# Side-chain requirements for a minibinder against a halobacterial transcription factor

A surface that mixes nonpolar and charged side chains poses a chemical problem: a binder must cover the nonpolar groups without stranding the charges away from water or a partner. The target here, a transcription factor from Halobacteria (possibly a single domain of it), presents such a surface across its strands and adjoining loops. All structures and outcomes described here are predicted, and none is measured.

Target sequence: MSELTIQNVVGGGTIGTEIDLYSIAKTEFESFRTQYEPESFPGVVFRHNNLEPTVILHRSGKFNIAGGKSISNTRELFNKFCSSLTTETGLEIHPELEIRYFVTTGDLGRQIDLSAAALAFGIDETEYEPEQFPGLFYRPDDRDWFSILFATGSIIIDGTPDIDLLENAYQNIDEKLSTTGV

Starting minibinder, 72 residues: LSERNRMALKPRFETATTSFDPDNEEERELKEEVRQFIKDILSDDAEVRRKAGQKVEALFKKVVAMLDKKSQ

In silico complex, binder last:
């Protein structure tokens, strides 16, 4: 069983053309709802009627996509978004999507002495300033991921689209805590 | 808290709350709470950042619980 839950798959890229956000926001898309409030937010938010990921499209053609729980889910939504743009607005696009990273959560199942953990993990790779932030940031220099540990045992690990690396990170953190008696 | 680590908190909260359309007052209030948190954790005022930091774990747990509820 996986010890981590993927809470968010984050991606981005470009549709390969500048766009008129006002014109896009006026279009009534068949499978998407749009929200455009330029006084508050400079992009058009696309929410699909049934699928979880959301696209935020900017005037430059750059976009962010997030809210999915898998790469497959994210790519499916992106393909539908591109199809809707071309079919329902006539835009000619050259889309590129990059899956950037996952945000995952886990629970170590016990209370953690974060001051002791910072010492055990190494002050060069941790940041723990409890007067400013209650979590312990753990950033090993040779890894693509980083993590936040909380005294309650909650943990966040993210920074890579490689779920195996994130799972390995969880196991290594859990082992270090157990080995050092934290 | 380093600027690098404060900036890392933004995507954990922002994209999670922008990924759903609120269905009720509770969800709308949570999205507003997250928006205010992001503003505060990136503030130039160290005391504002510190107070925001005190809320992070509780706020994060609320966001996760809301996302889990909506995905079921």
């Amino acid at each position: 069983m996986s010890e981590l839950t993927i809470q968010n798959v984050v991606g981005g890229g470009t549709i390969g053309t500048e766009i008129d956000l006002y014109s896009i926001a006026k279009t009534e898309f068949e499978s998407f709802r749009t929200q455009y409030e330029p006084e508050s937010f400079p992009g058009v938010v696309f929410r699909h009627n049934n699928l979880e990921p959301t696209v935020i499209l900017h005037r430059s053609g750059k976009f962010n996509i997030a809210g999915g729980k898998s790469i497959s889910n994210t790519r499916e939504l992106f393909n539908k978004f591109c199809s809707s743009l071309t079919t329902e607005t006539g835009l000619e696009i050259h889309p590129e999507l990059e899956i950037r990273y996952f945000v995952t959560t886990g629970d170590l199942g016990r209370q953690i002495d974060l001051s002791a953990a910072a010492l055990a993990f190494g002050i060069d790779e941790t940041e723990y300033e409890p007067e400013q932030f209650p979590g312990l940031f753990y950033r090993p220099d040779d890894r693509d991921w980083f993590s936040i540990l909380f005294a309650t045992g909650s943990i966040i690990i993210d920074g890579t689209p490689d779920i195996d690396l994130l799972e390995n990170a969880y196991q290594n953190i859990d082992e270090k805590l157990s080995t050092t008696g934290v | 808290l380093s600027e690098r680590n404060r900036m890392a908190l933004k995507p954990r909260f922002e994209t999670a709350t922008t990924s759903f359309d609120p269905d009720n007052e509770e969800e709308r209030e949570l999205k507003e709470e997250v928006r205010q948190f992001i503003k505060d954790i990136l503030s130039d005022d160290a005391e504002v950042r510190r107070k925001a930091g005190q809320k992070v774990e509780a706020l994060f747990k609320k966001v996760v619980a809301m996302l889990d509820k909506k995905s079921q």

Each variant is built from and compared with the template, meaning the best design so far. Edits always refer to the binder.

## Helix 1, helix 3 and the loops

The variant with L9P and L67Y is predicted to bind more weakly than the template. In the starting binder, Leu9 of helix 1 rests against target Phe133 and Phe137, while Leu67 of helix 3 only grazes target Lys69. The variant cannot be placed reliably on the target. Proline may distort the helix and spoil the aromatic packing, but its effect cannot be separated from that of tyrosine.

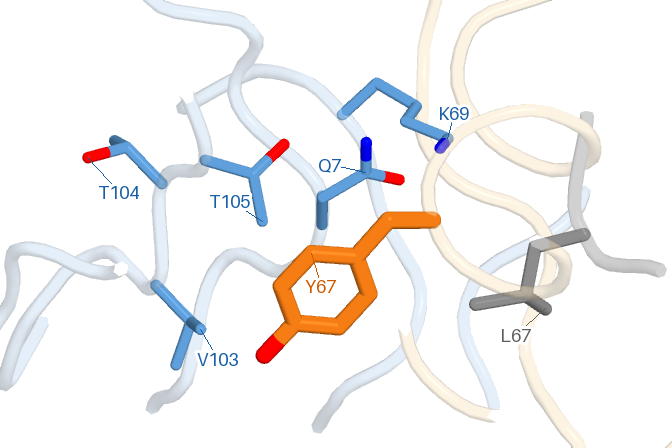
L67Y, overlaid on the template's pose, with the old side chain gray, the new one orange, and target residues including Gln7, Lys69 and Val103 blue. Each close-up shows one of several predicted models, with close polar atoms joined by dashes; the discussion ignores those that don't recur across predictions.

Once S2Y and G53L are made, the binder is expected to grip the target more loosely. Binder Ser2, in the opening loop, hydrogen-bonds to target Glu127, and Gly53 of helix 3 brushes target Gln132, Phe133 and Pro134. No dependable pose emerges for the variant, so a lost serine bond and crowding by leucine remain conjectures.

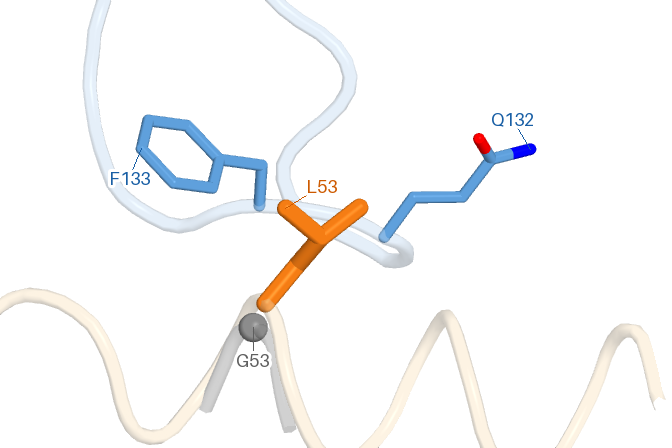
G53L, overlaid on the template's pose, beside target Gln132 and Phe133.

The S19E variant, also built from the starting design, is predicted to be the weaker binder. Binder Ser19 lies in a loop, lightly touching target Glu52, Thr54, Ala66 and Gly67. The variant's pose is uncertain, but a longer, negative side chain could be repelled by Glu52.

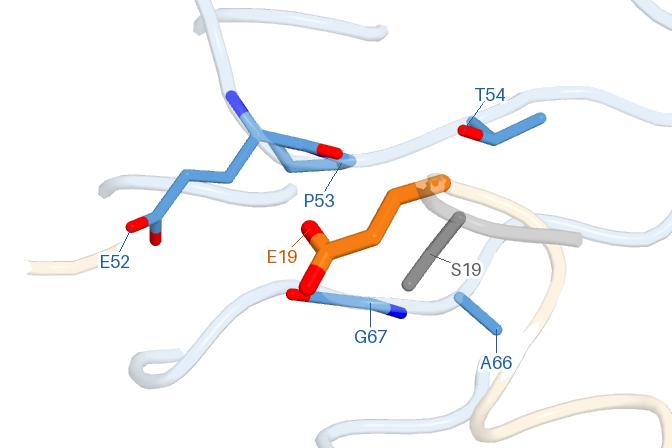
S19E near target Glu52, Thr54, Ala66 and Gly67.

Swap in A16Y and D21Y, and the modelled binding ends up weaker. Ala16 of helix 1 just reaches target Asn8, and the binder's loop residue Asp21 forms a salt bridge with target Arg33. Tyrosine cannot preserve that charge pairing, although without a trustworthy pose neither edit can be singled out. The starting design remains the template.

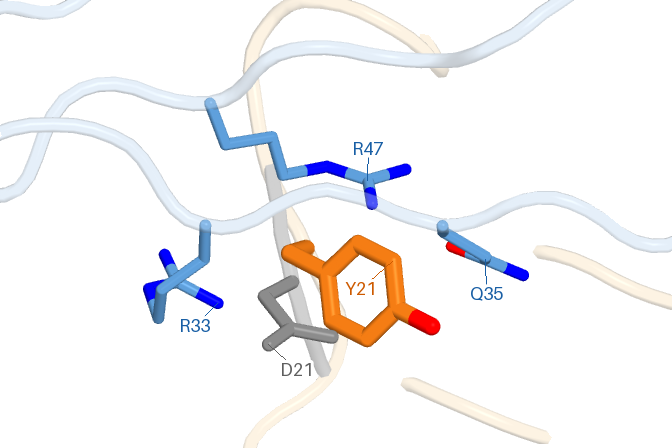
D21Y, overlaid on the template's pose, near target Arg33, Gln35 and Arg47.

## The C-terminal ends of helices 1 and 3

The computed affinity of the T18V variant comes out far ahead of the template's. At the end of helix 1, Thr18 makes a backbone hydrogen bond to target Arg47, whereas Val18 nestles against target Thr54, Ile56 and Ala66. Valine has nearly the shape of threonine, with a methyl replacing the hydroxyl, which plausibly suits this largely nonpolar patch. T18V is carried forward.

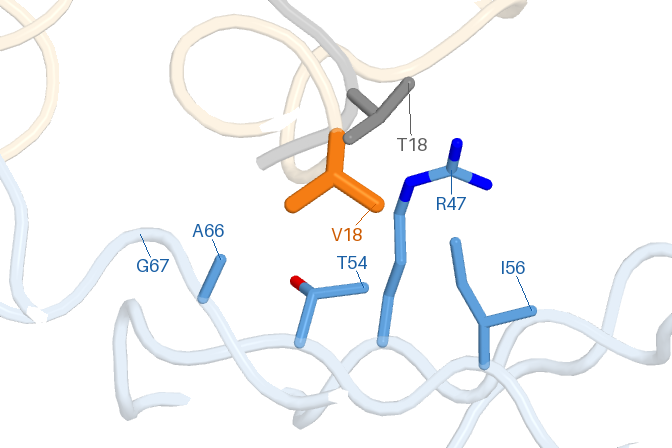
T18V among target Arg47, Thr54, Ile56 and Ala66.

The variant with A16M and L67K is predicted to bind more strongly than this new template. Both original residues make only glancing contacts. Binder Met16 now lies across target Gln7, Asn8 and Val103. Binder Lys67 forms a salt bridge with target Glu52, hydrogen-bonds to the backbone of target Gln7 and Gly67, and leans on target Lys69.

Elsewhere, binder Ser19 gains a hydrogen bond to target Glu52 and binder Pro22 meets target Arg47, while binder Leu1 loses a backbone bond to target Glu129. Added packing and complementary charge may both contribute, and both edits enter the template.

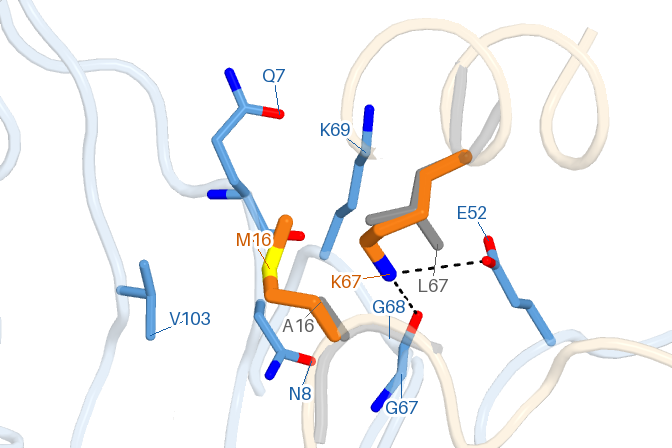
L67K and A16M with target Gln7, Asn8, Glu52, Gly67, Lys69 and Val103.

## Helix 1 and the target's phenylalanines

Once R12K and P22V are made, the binder is predicted to hold the target far more loosely. Arg12 of helix 1 lies against target Phe146 and forms a salt bridge with target Asp158, and the binder's loop residue Pro22 rests on target Arg47. Neither replacement keeps a steady contact. The pose shifts, and binder Leu1, Leu9 and Met16 lose contacts too. Lysine may fail to reproduce arginine's packing, or the loop may change without proline.

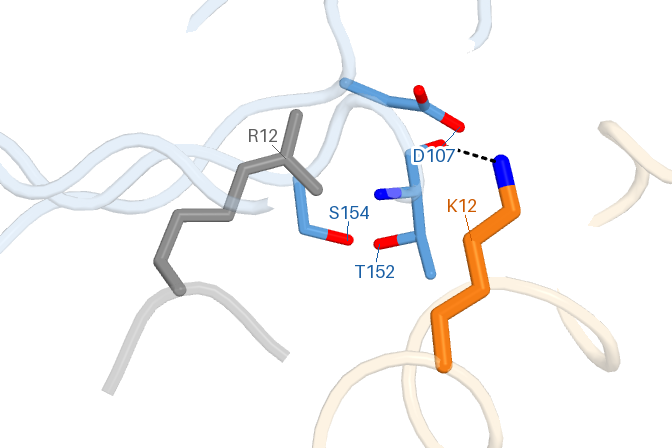
R12K, with the old binder overlaid on the new pose, near target Asp107, Thr152 and Ser154.

The variant combining L9I and R50N is, by prediction, much the weaker binder. In the template, Leu9 contacts target Phe133 and Phe137, and Arg50 of helix 3 lies against target Glu131. The variant has no well-defined pose. Isoleucine's branch near the backbone might fit the rings poorly, while asparagine gives up reach and positive charge beside an acid. Neither edit is kept.

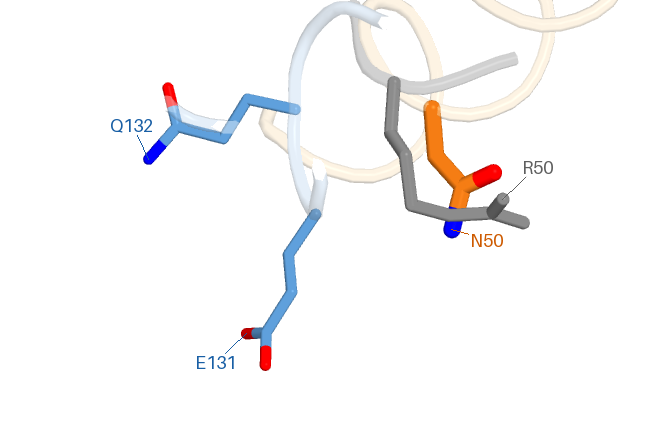
R50N, overlaid on the template's pose, beside target Glu131 and Gln132.

## Along helix 3

Swap in A46E, and the binder is expected to bind much like the template. Binder Ala46 has no persistent contact, and Glu46 merely skims target Gln132, suggesting a peripheral position. Binder Leu1 regains its backbone bond to target Glu129 without evident benefit. The template is unchanged.

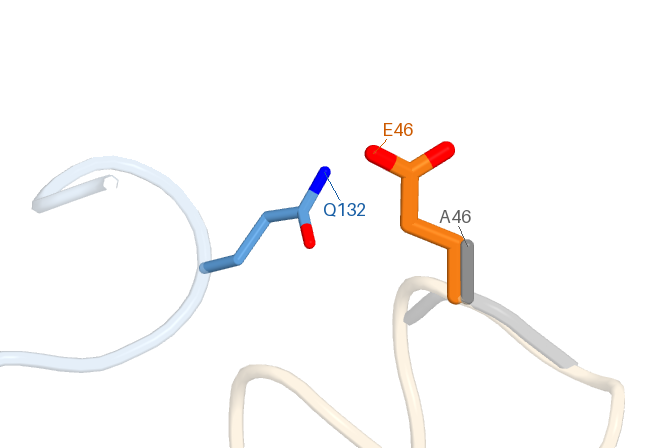
A46E beside target Gln132.

The modelled affinity of the D68E variant comes out about even with the template's. Either acid at binder position 68 forms a salt bridge with target Lys69, so this pairing apparently tolerates the extra length. The edit is not retained.

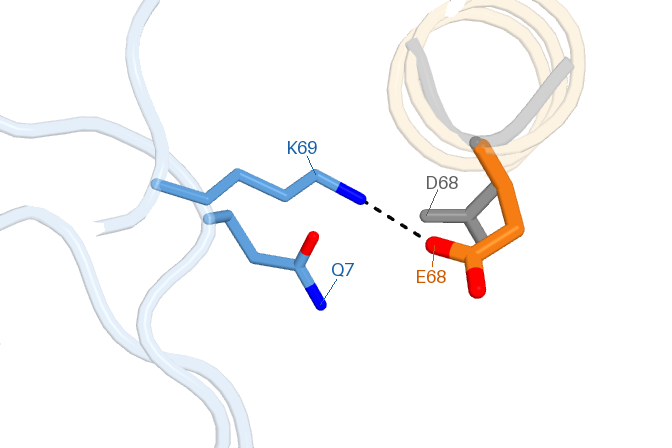
D68E near target Gln7 and Lys69.

The variant with F20L and K67H is expected to show weaker binding than the template. Binder loop position 20 keeps its backbone hydrogen bond to target Arg47. Binder His67, however, only brushes target Glu52, Gly67 and Lys69, without lysine's salt bridge and hydrogen bonds. Binder Met16, Ser19 and Val56 also lose contacts. The shorter, mostly neutral histidine is a plausible cause, though F20L may contribute, and both edits are discarded.

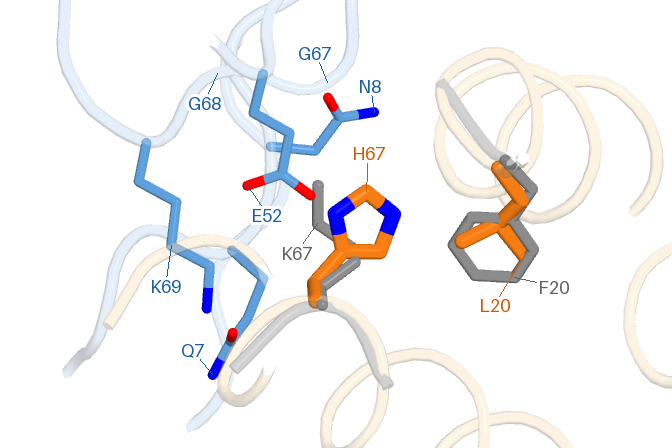
K67H and F20L, with target residues including Gln7, Glu52, Gly67 and Lys69.

Once S2T and F60N are made, the predicted grip becomes far looser. In the template, Ser2 hydrogen-bonds to target Glu127, and Phe60 sits on target Thr105 and Ile156. The variant cannot be positioned with confidence. Threonine retains a hydroxyl, whereas asparagine replaces a large nonpolar ring with a small amide, so lost packing is a reasonable but unproven explanation. The template stands.

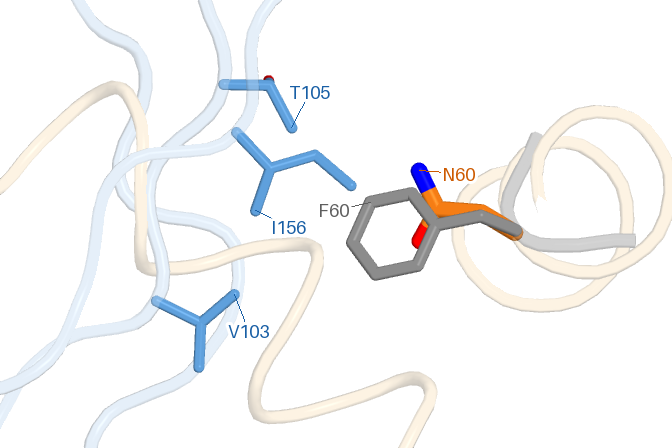
F60N, overlaid on the template's pose, against target Val103, Thr105 and Ile156.

## From the N-terminus along helix 1

The variant with R12I and D23E is computed to be the stronger binder. Like the arginine before it, binder Ile12 contacts target Phe146 and Asp158, but it makes no salt bridge. Binder loop position 23 has no steady contact with either acid in place, and binder Pro22 loses its contact with target Arg47. Since Lys12 kept the charge but lost the contacts, packing seems to matter more here than charge, although neither variant isolates position 12. Both edits are carried forward.

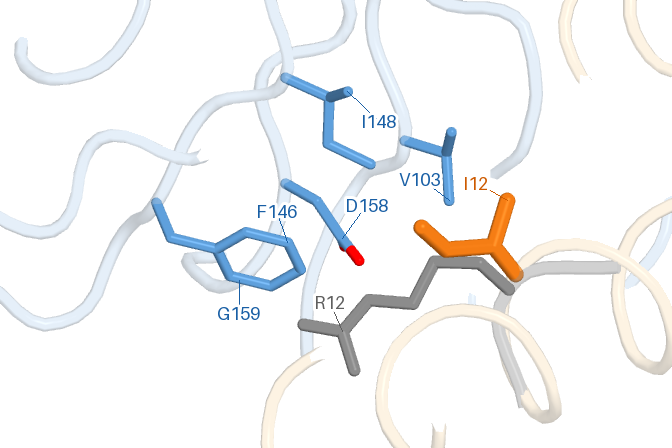
R12I among target Val103, Phe146, Ile148 and Asp158.

Swap in L1M and I12L, and predicted binding ends up about the same. At the binder's N-terminus, Met1 reproduces leucine's packing against target Glu127, Phe133 and Phe137 and its backbone bond to target Gln132. Binder Leu12 trades target Phe146 and Asp158 for Val103 and Ile156, perhaps an equivalent resting place for a nonpolar group. The template keeps Leu1 and Ile12.

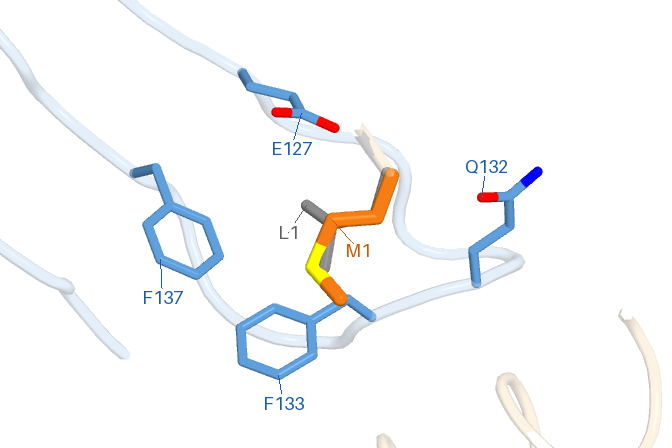
L1M with target Glu127, Gln132, Phe133 and Phe137.

With V18T and G53A, the computed affinity comes out roughly even. Binder Thr18 retains valine's packing against target Thr54, Ile56 and Ala66 but loses the backbone bond to target Arg47 that Val18 makes in this template. Binder Ala53 settles against target Phe133, which glycine only grazed. The contacts do not fully explain why reversing an earlier large gain costs so little. Alanine may compensate, or the intervening edits may help seat threonine. Neither edit is adopted.

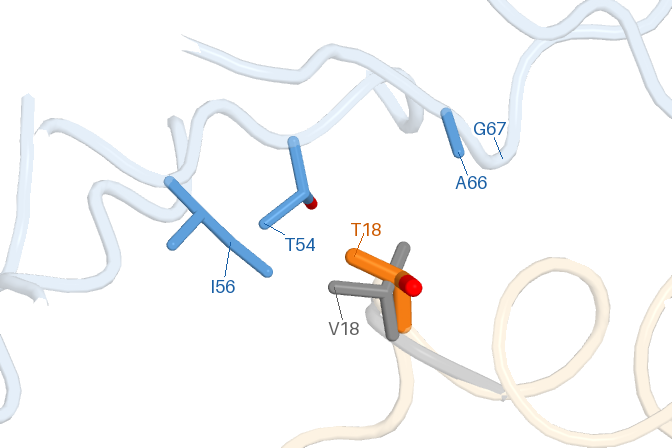
V18T near target Thr54, Ile56, Ala66 and Gly67.

## The interface as a whole

The best design carries R12I, A16M, T18V, D23E and L67K. It has a confidently modelled interface and is predicted to bind far more strongly than the starting design.

Final sequence: LSERNRMALKPIFETMTVSFDPENEEERELKEEVRQFIKDILSDDAEVRRKAGQKVEALFKKVVAMKDKKSQ

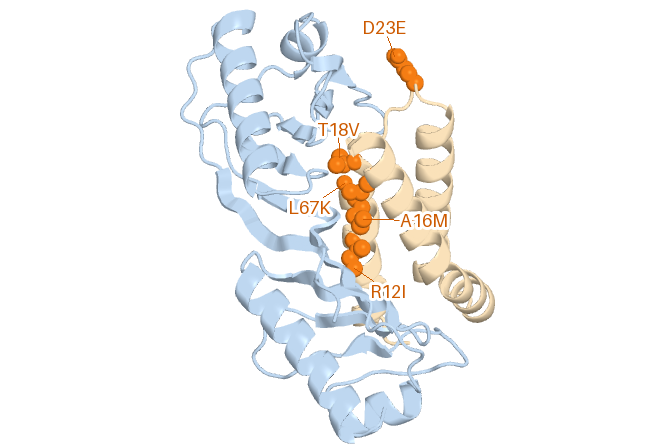
The final complex, with the target pale blue, the binder pale orange and side chains that differ from the start as orange spheres.

The predictions favor a nonpolar binder face. Leu1 and Leu9 cover target Phe133 and Phe137, Met16 and Phe60 meet the region around target Val103, and Val18 occupies the patch at target Ile56. Binder position 12 accepts isoleucine or leucine, and position 1 also accepts methionine. Valine at 18 is the only gain isolated by a single edit, though threonine serves alongside Ala53 in the later background.

Around this face, the predictions favor matched polar partners: binder Ser2 for target Glu127, binder Asp21 for target Arg33, binder Ser19 and Lys67 for target Glu52, and either acid at binder position 68 for target Lys69. They argue against glutamate at binder position 19. Less certainly, because the edits came in pairs, they disfavor proline or isoleucine at 9, lysine at 12, histidine at 67, a small polar residue at 60, and bulky side chains at 2 and 53.